Point mutations in a nanobody designed against an Asgard thioredoxin-like protein

The target is a thioredoxin-like fold domain-containing protein from the Asgard group.

Target sequence: MSPGENTRTEKILYLVTQPGCVNCPAAKAVVEEAFEDTDIPVETINLQEMDDDLEFRLLEEQVFIASTPSIIVDNGGDLKLLYSGEVPTVDGIRRELGVA

Starting nanobody (VHH), numbered sequentially rather than by an antibody scheme: DVQLVESGGGLVQPGGSLRLSCAASGFTSSIRVMGWFRQAPGKEREFIGAIKWRTGSTYYAVSEKGRFTISRDNSKNTLYLQMNSLRPEDTAVYYCAALVLGYNYDGLPYLELYWGQGTLVTVSS

Here is the predicted structure of the unmutated complex.
Amino acid sequence: MSPGENTRTEKILYLVTQPGCVNCPAAKAVVEEAFEDTDIPVETINLQEMDDDLEFRLLEEQVFIASTPSIIVDNGGDLKLLYSGEVPTVDGIRRELGVA
Amino acid sequence: DVQLVESGGGLVQPGGSLRLSCAASGFTSSIRVMGWFRQAPGKEREFIGAIKWRTGSTYYAVSEKGRFTISRDNSKNTLYLQMNSLRPEDTAVYYCAALVLGYNYDGLPYLELYWGQGTLVTVSS
Repeated sequence: MSPGENTRTEKILYLVTQPGCVNCPAAKAVVEEAFEDTDIPVETINLQEMDDDLEFRLLEEQVFIASTPSIIVDNGGDLKLLYSGEVPTVDGIRRELGVA
Repeated sequence: DVQLVESGGGLVQPGGSLRLSCAASGFTSSIRVMGWFRQAPGKEREFIGAIKWRTGSTYYAVSEKGRFTISRDNSKNTLYLQMNSLRPEDTAVYYCAALVLGYNYDGLPYLELYWGQGTLVTVSS
């Protein structure tokens, strides 16, 4: 692998939030702790100001956001909703992503 | 709530063209994206493409080869699918879908996916 190449398996983790979301700060802390020593990018997304490309992909993959926080993994172009309206444990979300 | 009703399906010969319509009603001001899917007999539902409701920007499935064009008329709250050079493998039930930004009674937003009931397109000699 070339120097500077991403060693992750093309995974990106989206934390979907909104203003006034009571549990979103806790979810952000969990995700940051869970993946701080990994190459998996974590992006925080405002549900109300979502990027155009992501909205198309949500429709394409038939993923909807019933509540916040929600955690979505983008695995090489495939979106999967992992958590909806809940704060995972650090160990739980690490297991879901295969990072032990 | 948003309600979606497709129309324009029917029997068409190979090589022909057909335009499908999807009329949206209800709280349509909250529609973010609308799109088309289809489901052939015995197959999984397949994404065709979508359009940003406010801007008109379009997005098509990677497999789409340019025979289909998505458009909308915001004044009529109607989504269109223009299908050209139709082939027997295009035979399917075609579904309209909408991604809608809603708000709960407590004021918190959510994104919800709404579906129409489908319209049948049959491409056959």

All structures and all changes in binding described here are computational predictions, and none has been checked by experiment.

The first design introduces G35F into CDR1 of the binder, and its predicted affinity is far lower than that of the starting nanobody. G35 only grazes target L59, and with phenylalanine in its place the complex cannot be modelled reliably. There may be no room for a ring here, although there are no dependable new contacts to confirm this. The starting sequence remains the working design.

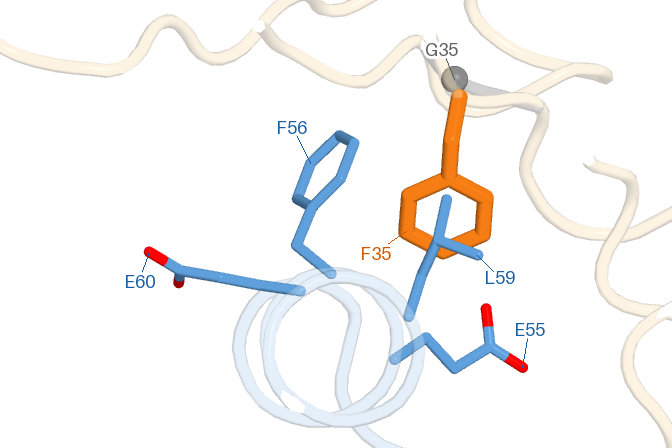
G35F laid onto the starting pose near target E55, F56, L59 and E60, with the old side chain in gray, the new one in orange and target residues in blue. In every panel, a dashed line is a polar contact in that particular model; the text counts only contacts that most of the models share.

R32D, also in CDR1, underperforms the working design in silico. Binder R32 lies against target E55 and forms a salt bridge with it, whereas D32 puts a negative charge beside the same carboxylate. Exchanging attraction for repulsion is the likely cost, and R32 is retained.

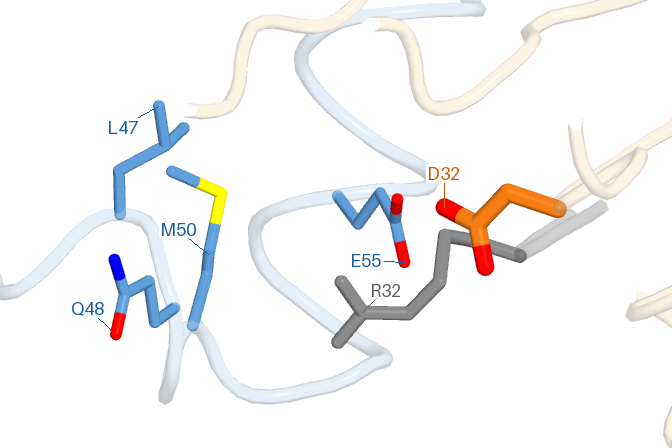
R32D with target L47, Q48, M50 and E55.

With E112Y in CDR3, predicted affinity is higher. Binder E112 makes only marginal contact with target F64, while Y112 rests against target A66. The surrounding loop also adjusts: binder L99 gains contact with target L58 and L59, and binder P109 trades its packing against target Q18 for a backbone hydrogen bond to that residue. Binder P109 and L111 both lose target L47. The benefit may come from the tyrosine itself, from the reseated loop or from both. E112Y is carried into the working design.

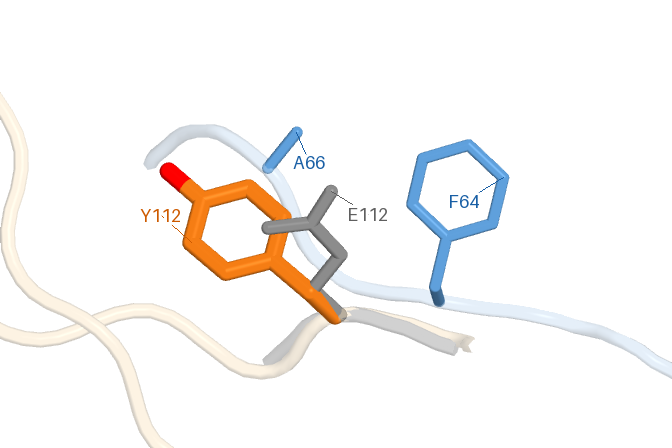
E112Y with target F64 and A66.

The neighboring mutation L113I leaves predicted affinity essentially unchanged. Leucine contacts target Q62 and F64, and isoleucine keeps Q62 while exchanging F64 for L59. Binder L99 moves from target L58 and L59 to E55, binder P109 regains packing against target Q18 and L47, and framework residue F37 loses target E60. These exchanges appear to balance, and the mutation is not adopted.

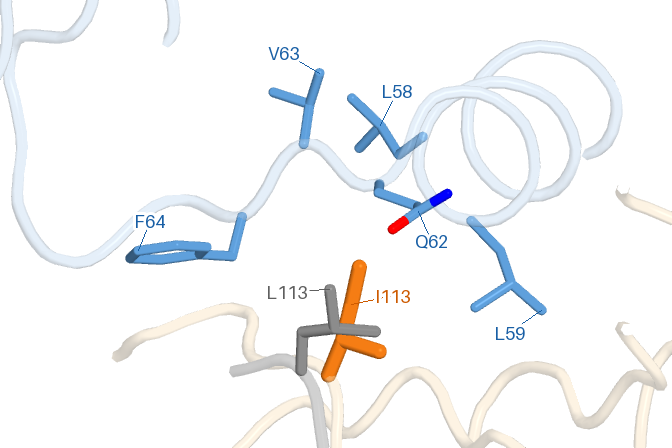
L113I with target L58, L59, Q62, V63 and F64.

Y112D in CDR3 lowers predicted affinity. The tyrosine's contact with target A66 gives way to a glancing approach of aspartate to target F64. Binder L99 loses target L59, and both the L108 contact and the P109 hydrogen bond with target Q18 disappear, although the loop recovers target L47. A short acidic side chain seems unable to support the arrangement seen with tyrosine, so Y112 stays.

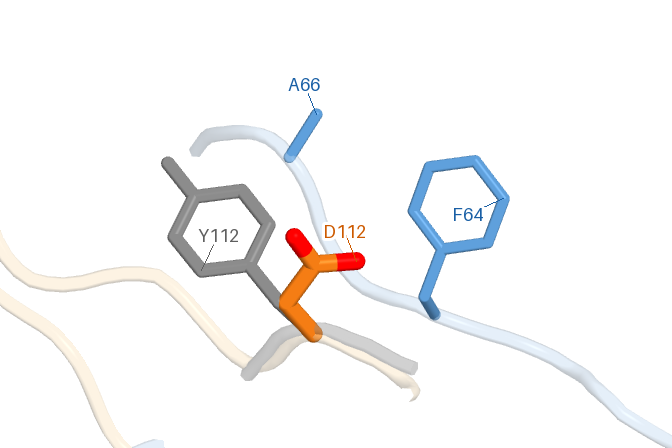
Y112D with target F64 and A66.

A design carrying K52R in CDR2 outperforms the working design in silico. Binder K52 lies against target D52 and F56 and forms salt bridges with target D52 and E55. Arginine preserves the packing and the bridge to D52, gives up the bridge to E55, and adds a hydrogen bond to the backbone of target D52. Elsewhere, binder F37 loses target E60. Because the design improves despite losing an ion pair, the new hydrogen bond is the most plausible source of the gain. The working design now contains E112Y and K52R.

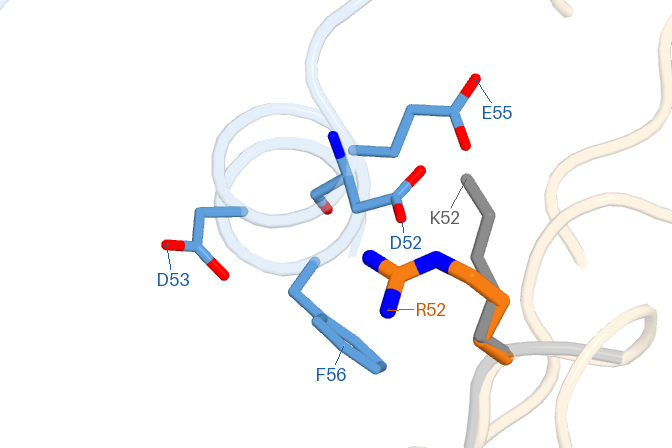
Binder K52R with target D52, D53, E55 and F56.

Predicted affinity is lower with L99F in CDR3. Leucine sits against L58 and L59 of the target helix, whereas phenylalanine contacts target L59 and F64, and the nanobody shifts on the target. In the new pose, binder R32 and V33 no longer rest against target E55, and V33 also loses target F56. New contacts form, including hydrogen bonds from binder R32 to the backbone of target L47 and from binder R45 to target Q62, but they apparently do not compensate. The larger ring probably displaces CDR1 from its seat on the helix, and L99 is kept.

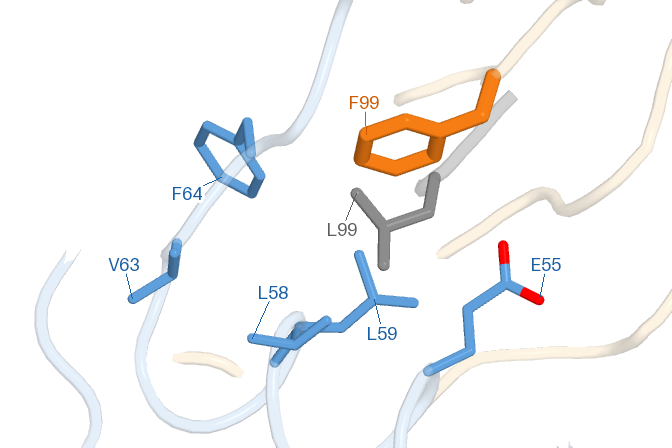
L99F with target E55, L58, L59, V63 and F64.

P109A, further along CDR3, performs on a par with the working design in silico. Alanine reproduces both the backbone hydrogen bond to target Q18 and the contact with target Q48, which suggests that the proline ring is dispensable. Nearby, binder L99 moves from target L58 and L59 to E55, binder L111 gains target L47, and binder Y110 loses target T68. The working design retains P109.

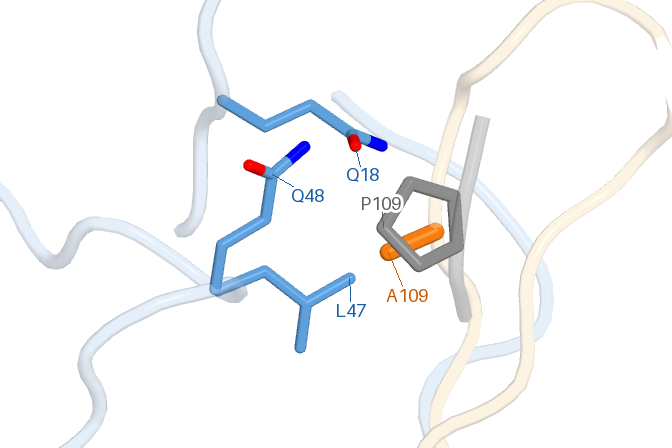
P109A with target Q18, L47 and Q48.

The CDR3 mutation N104D gives a far lower predicted affinity. Neither asparagine nor aspartate makes a persistent contact with the target here. Binder L99 exchanges target L58 and L59 for E55, binder L108 loses target Q18, and binder P109 and L111 gain target L47. Similar shifts come at no cost with P109A, so the contacts do not account for so large a drop. An altered loop conformation or an unfavorable extra negative charge near an acidic target is possible, but both are conjecture. N104 is retained.

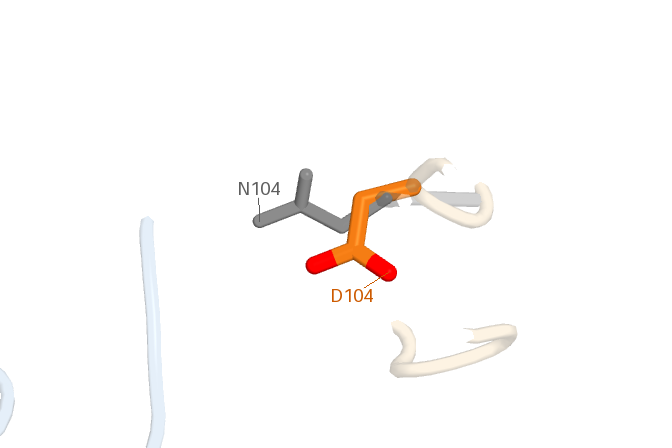
N104D, with no target residue close enough to be drawn.

R52Q in CDR2 makes no appreciable difference to predicted affinity. Glutamine loses the salt bridge with target D52 but still hydrogen bonds to its backbone and lies against target D52 and F56. That a neutral amide can stand in for arginine supports the inference that the backbone hydrogen bond and packing matter more here than positive charge. The working design keeps R52.

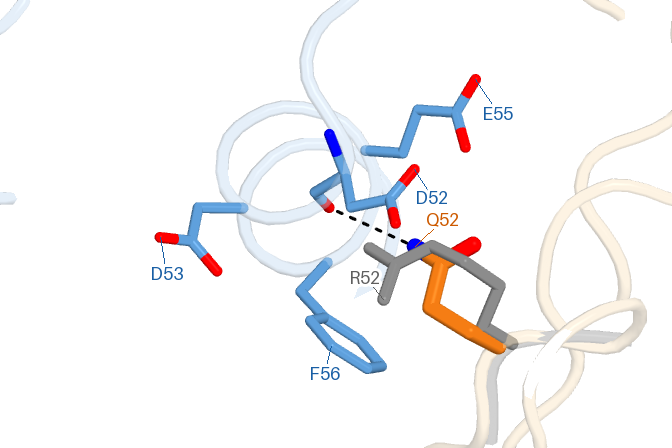
Binder R52Q with target D52, D53, E55 and F56.

The design with Y110S in CDR3 underperforms in silico. Binder Y110 spreads across the target loop formed by I65, A66, S67 and T68, whereas serine reaches only A66. Binder L108 also loses target Q18. A new hydrogen bond from binder N104 to the backbone of target A66 may soften the loss, but it does not seem to replace the broad surface of the ring. The mutation is discarded.

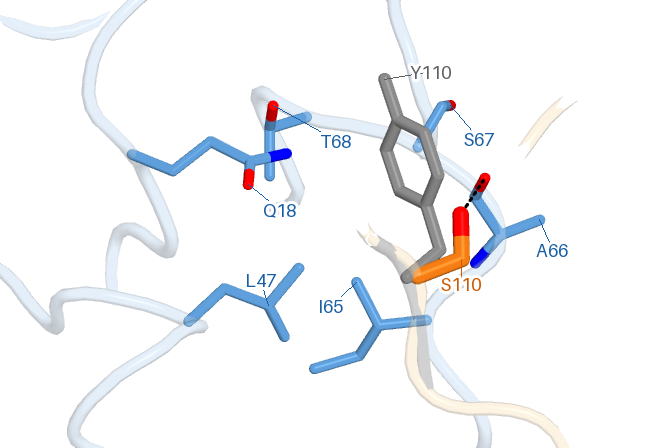
Y110S with target Q18, L47, I65, A66, S67 and T68.

Enlarging another CDR3 ring with Y112W results in lower predicted affinity. Tryptophan keeps the contact with target A66 and adds target F64, while binder P109 and L111 gain target L47. However, binder L99 loses target L58 and L59, and binder L108 loses target G20. The bulkier ring may gain local contact at the expense of the fit of the whole loop, so aromatic character alone appears insufficient. Y112 remains in place.

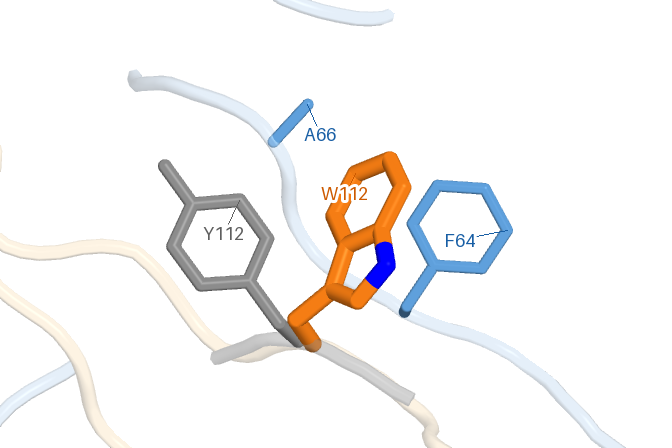
Y112W with target F64 and A66.

With M34V in CDR1, predicted affinity stays about the same. Methionine and valine each only brush target L59, and the one contact gained is between binder L99 and target F64. The side chain at this position seems to contribute little to the interface, and the working design keeps M34.

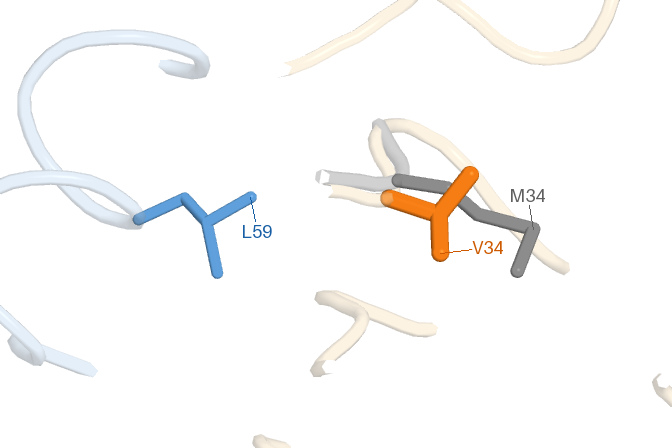
M34V with target L59.

Y110E in CDR3 underperforms by a wide margin in silico. Of the target stretch from I65 to T68 covered by tyrosine, glutamate retains only A66. In addition, binder Y112 loses target A66 and binder L108 loses target Q18. Removing the ring and placing a charge against this uncharged stretch probably both contribute, and the mutation is not carried forward.

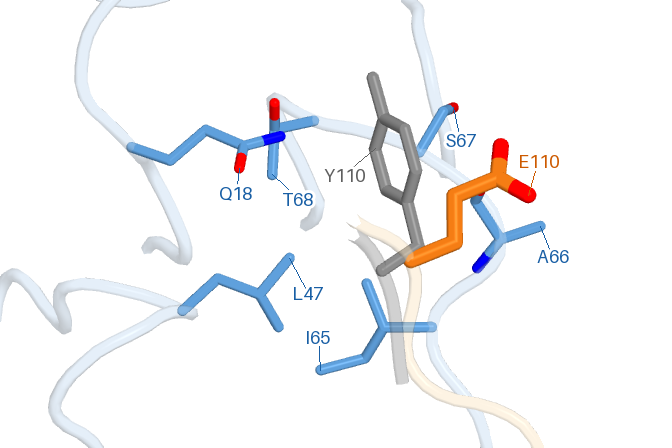
Y110E with target Q18, L47, I65, A66, S67 and T68.

Reversing the CDR2 charge with R52E lowers predicted affinity. Glutamate still lies against target D52 and F56, but the backbone hydrogen bond and salt bridge are gone, and its carboxylate sits near those of target D52 and E55. CDR3 contacts also shift, with binder L99 leaving target L58 and L59 and binder L108 leaving target G20. Since glutamine is tolerated, repulsion and the missing hydrogen bond are likelier causes than the lost salt bridge. Binder R52 is retained.

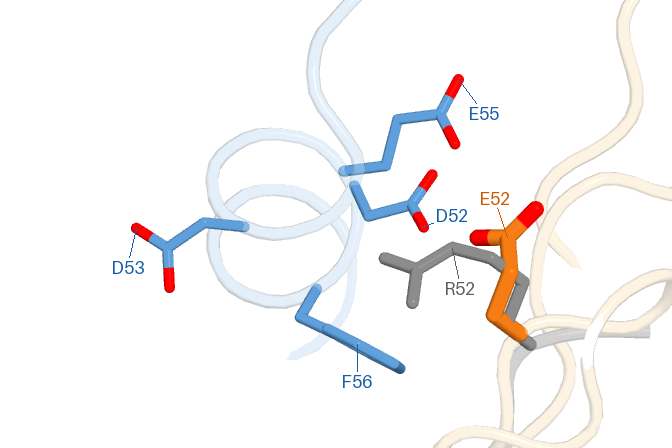
Binder R52E with target D52, D53, E55 and F56.

For Y110K in CDR3, predicted affinity is far lower. Lysine keeps target A66 but not I65, S67 or T68, while binder Y112 loses target A66 and binder L113 loses target F64. Charges of either sign thus cost more than serine does, which suggests that this site favors a broad, neutral side chain. Both charged variants also detach Y112, which may add to the penalty. Y110 stays.

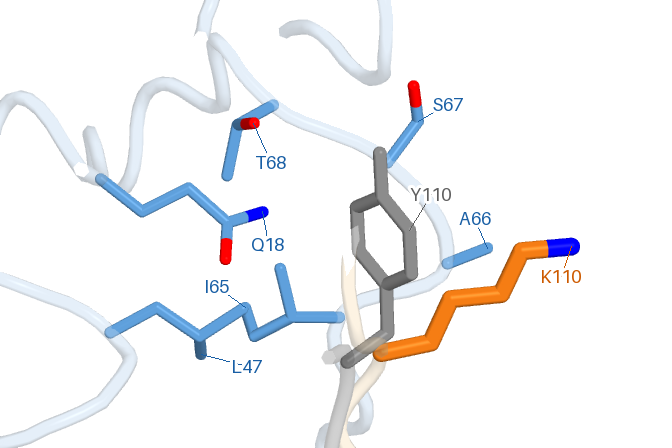
Y110K with target Q18, L47, I65, A66, S67 and T68.

Y112E restores the original CDR3 residue while keeping K52R, and it strongly underperforms the working design in silico. Glutamate gives up target A66 and only skims target F64. Binder L99 loses target L59 and binder L108 loses target Q18 and G20, while the loop gains contacts with target E55 and L47. The tyrosine therefore appears to remain important with arginine present in CDR2, and the reversion is rejected.

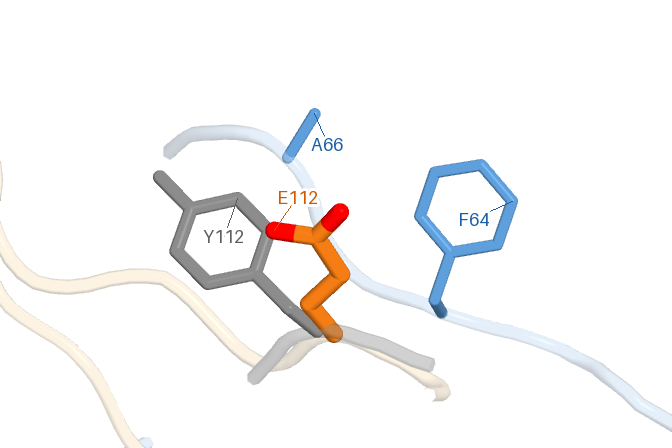
Y112E with target F64 and A66.

The best design overall combines K52R and E112Y. Its predicted affinity is far higher than that of the starting nanobody, and its interface is modelled with confidence.

Final sequence: DVQLVESGGGLVQPGGSLRLSCAASGFTSSIRVMGWFRQAPGKEREFIGAIRWRTGSTYYAVSEKGRFTISRDNSKNTLYLQMNSLRPEDTAVYYCAALVLGYNYDGLPYLYLYWGQGTLVTVSS

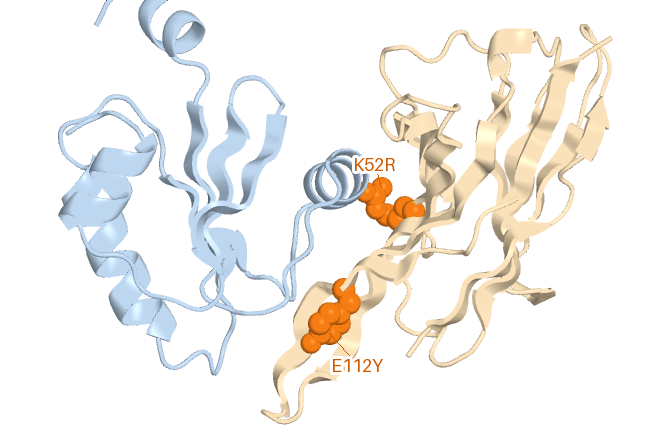
The final complex, with the target in pale blue, the binder in pale orange and the mutated side chains R52 and Y112 as orange spheres.

Along the target helix from D52 to E60, the predictions favor polar partners for the acidic residues and nonpolar cover for F56, L58 and L59. Binder R32 pairs with target E55, and binder Y59 hydrogen bonds to target E60. Binder position 52 does best with a donor that reaches the backbone of target D52, either arginine or glutamine. Binder V33, F37, A50 and L99 supply much of the nonpolar surface. Against the target loop from Q62 to T68, the predictions favor tyrosine at binder positions 110 and 112, flanking the backbone hydrogen bond between binder L111 and target I65. Valine at binder position 34, alanine at 109 and isoleucine at 113 are tolerated without benefit. The predictions disfavor acidic residues at binder positions 32, 52, 104 and 112, a small or charged residue at 110, and added bulk in the form of phenylalanine at 35 or 99 or tryptophan at 112.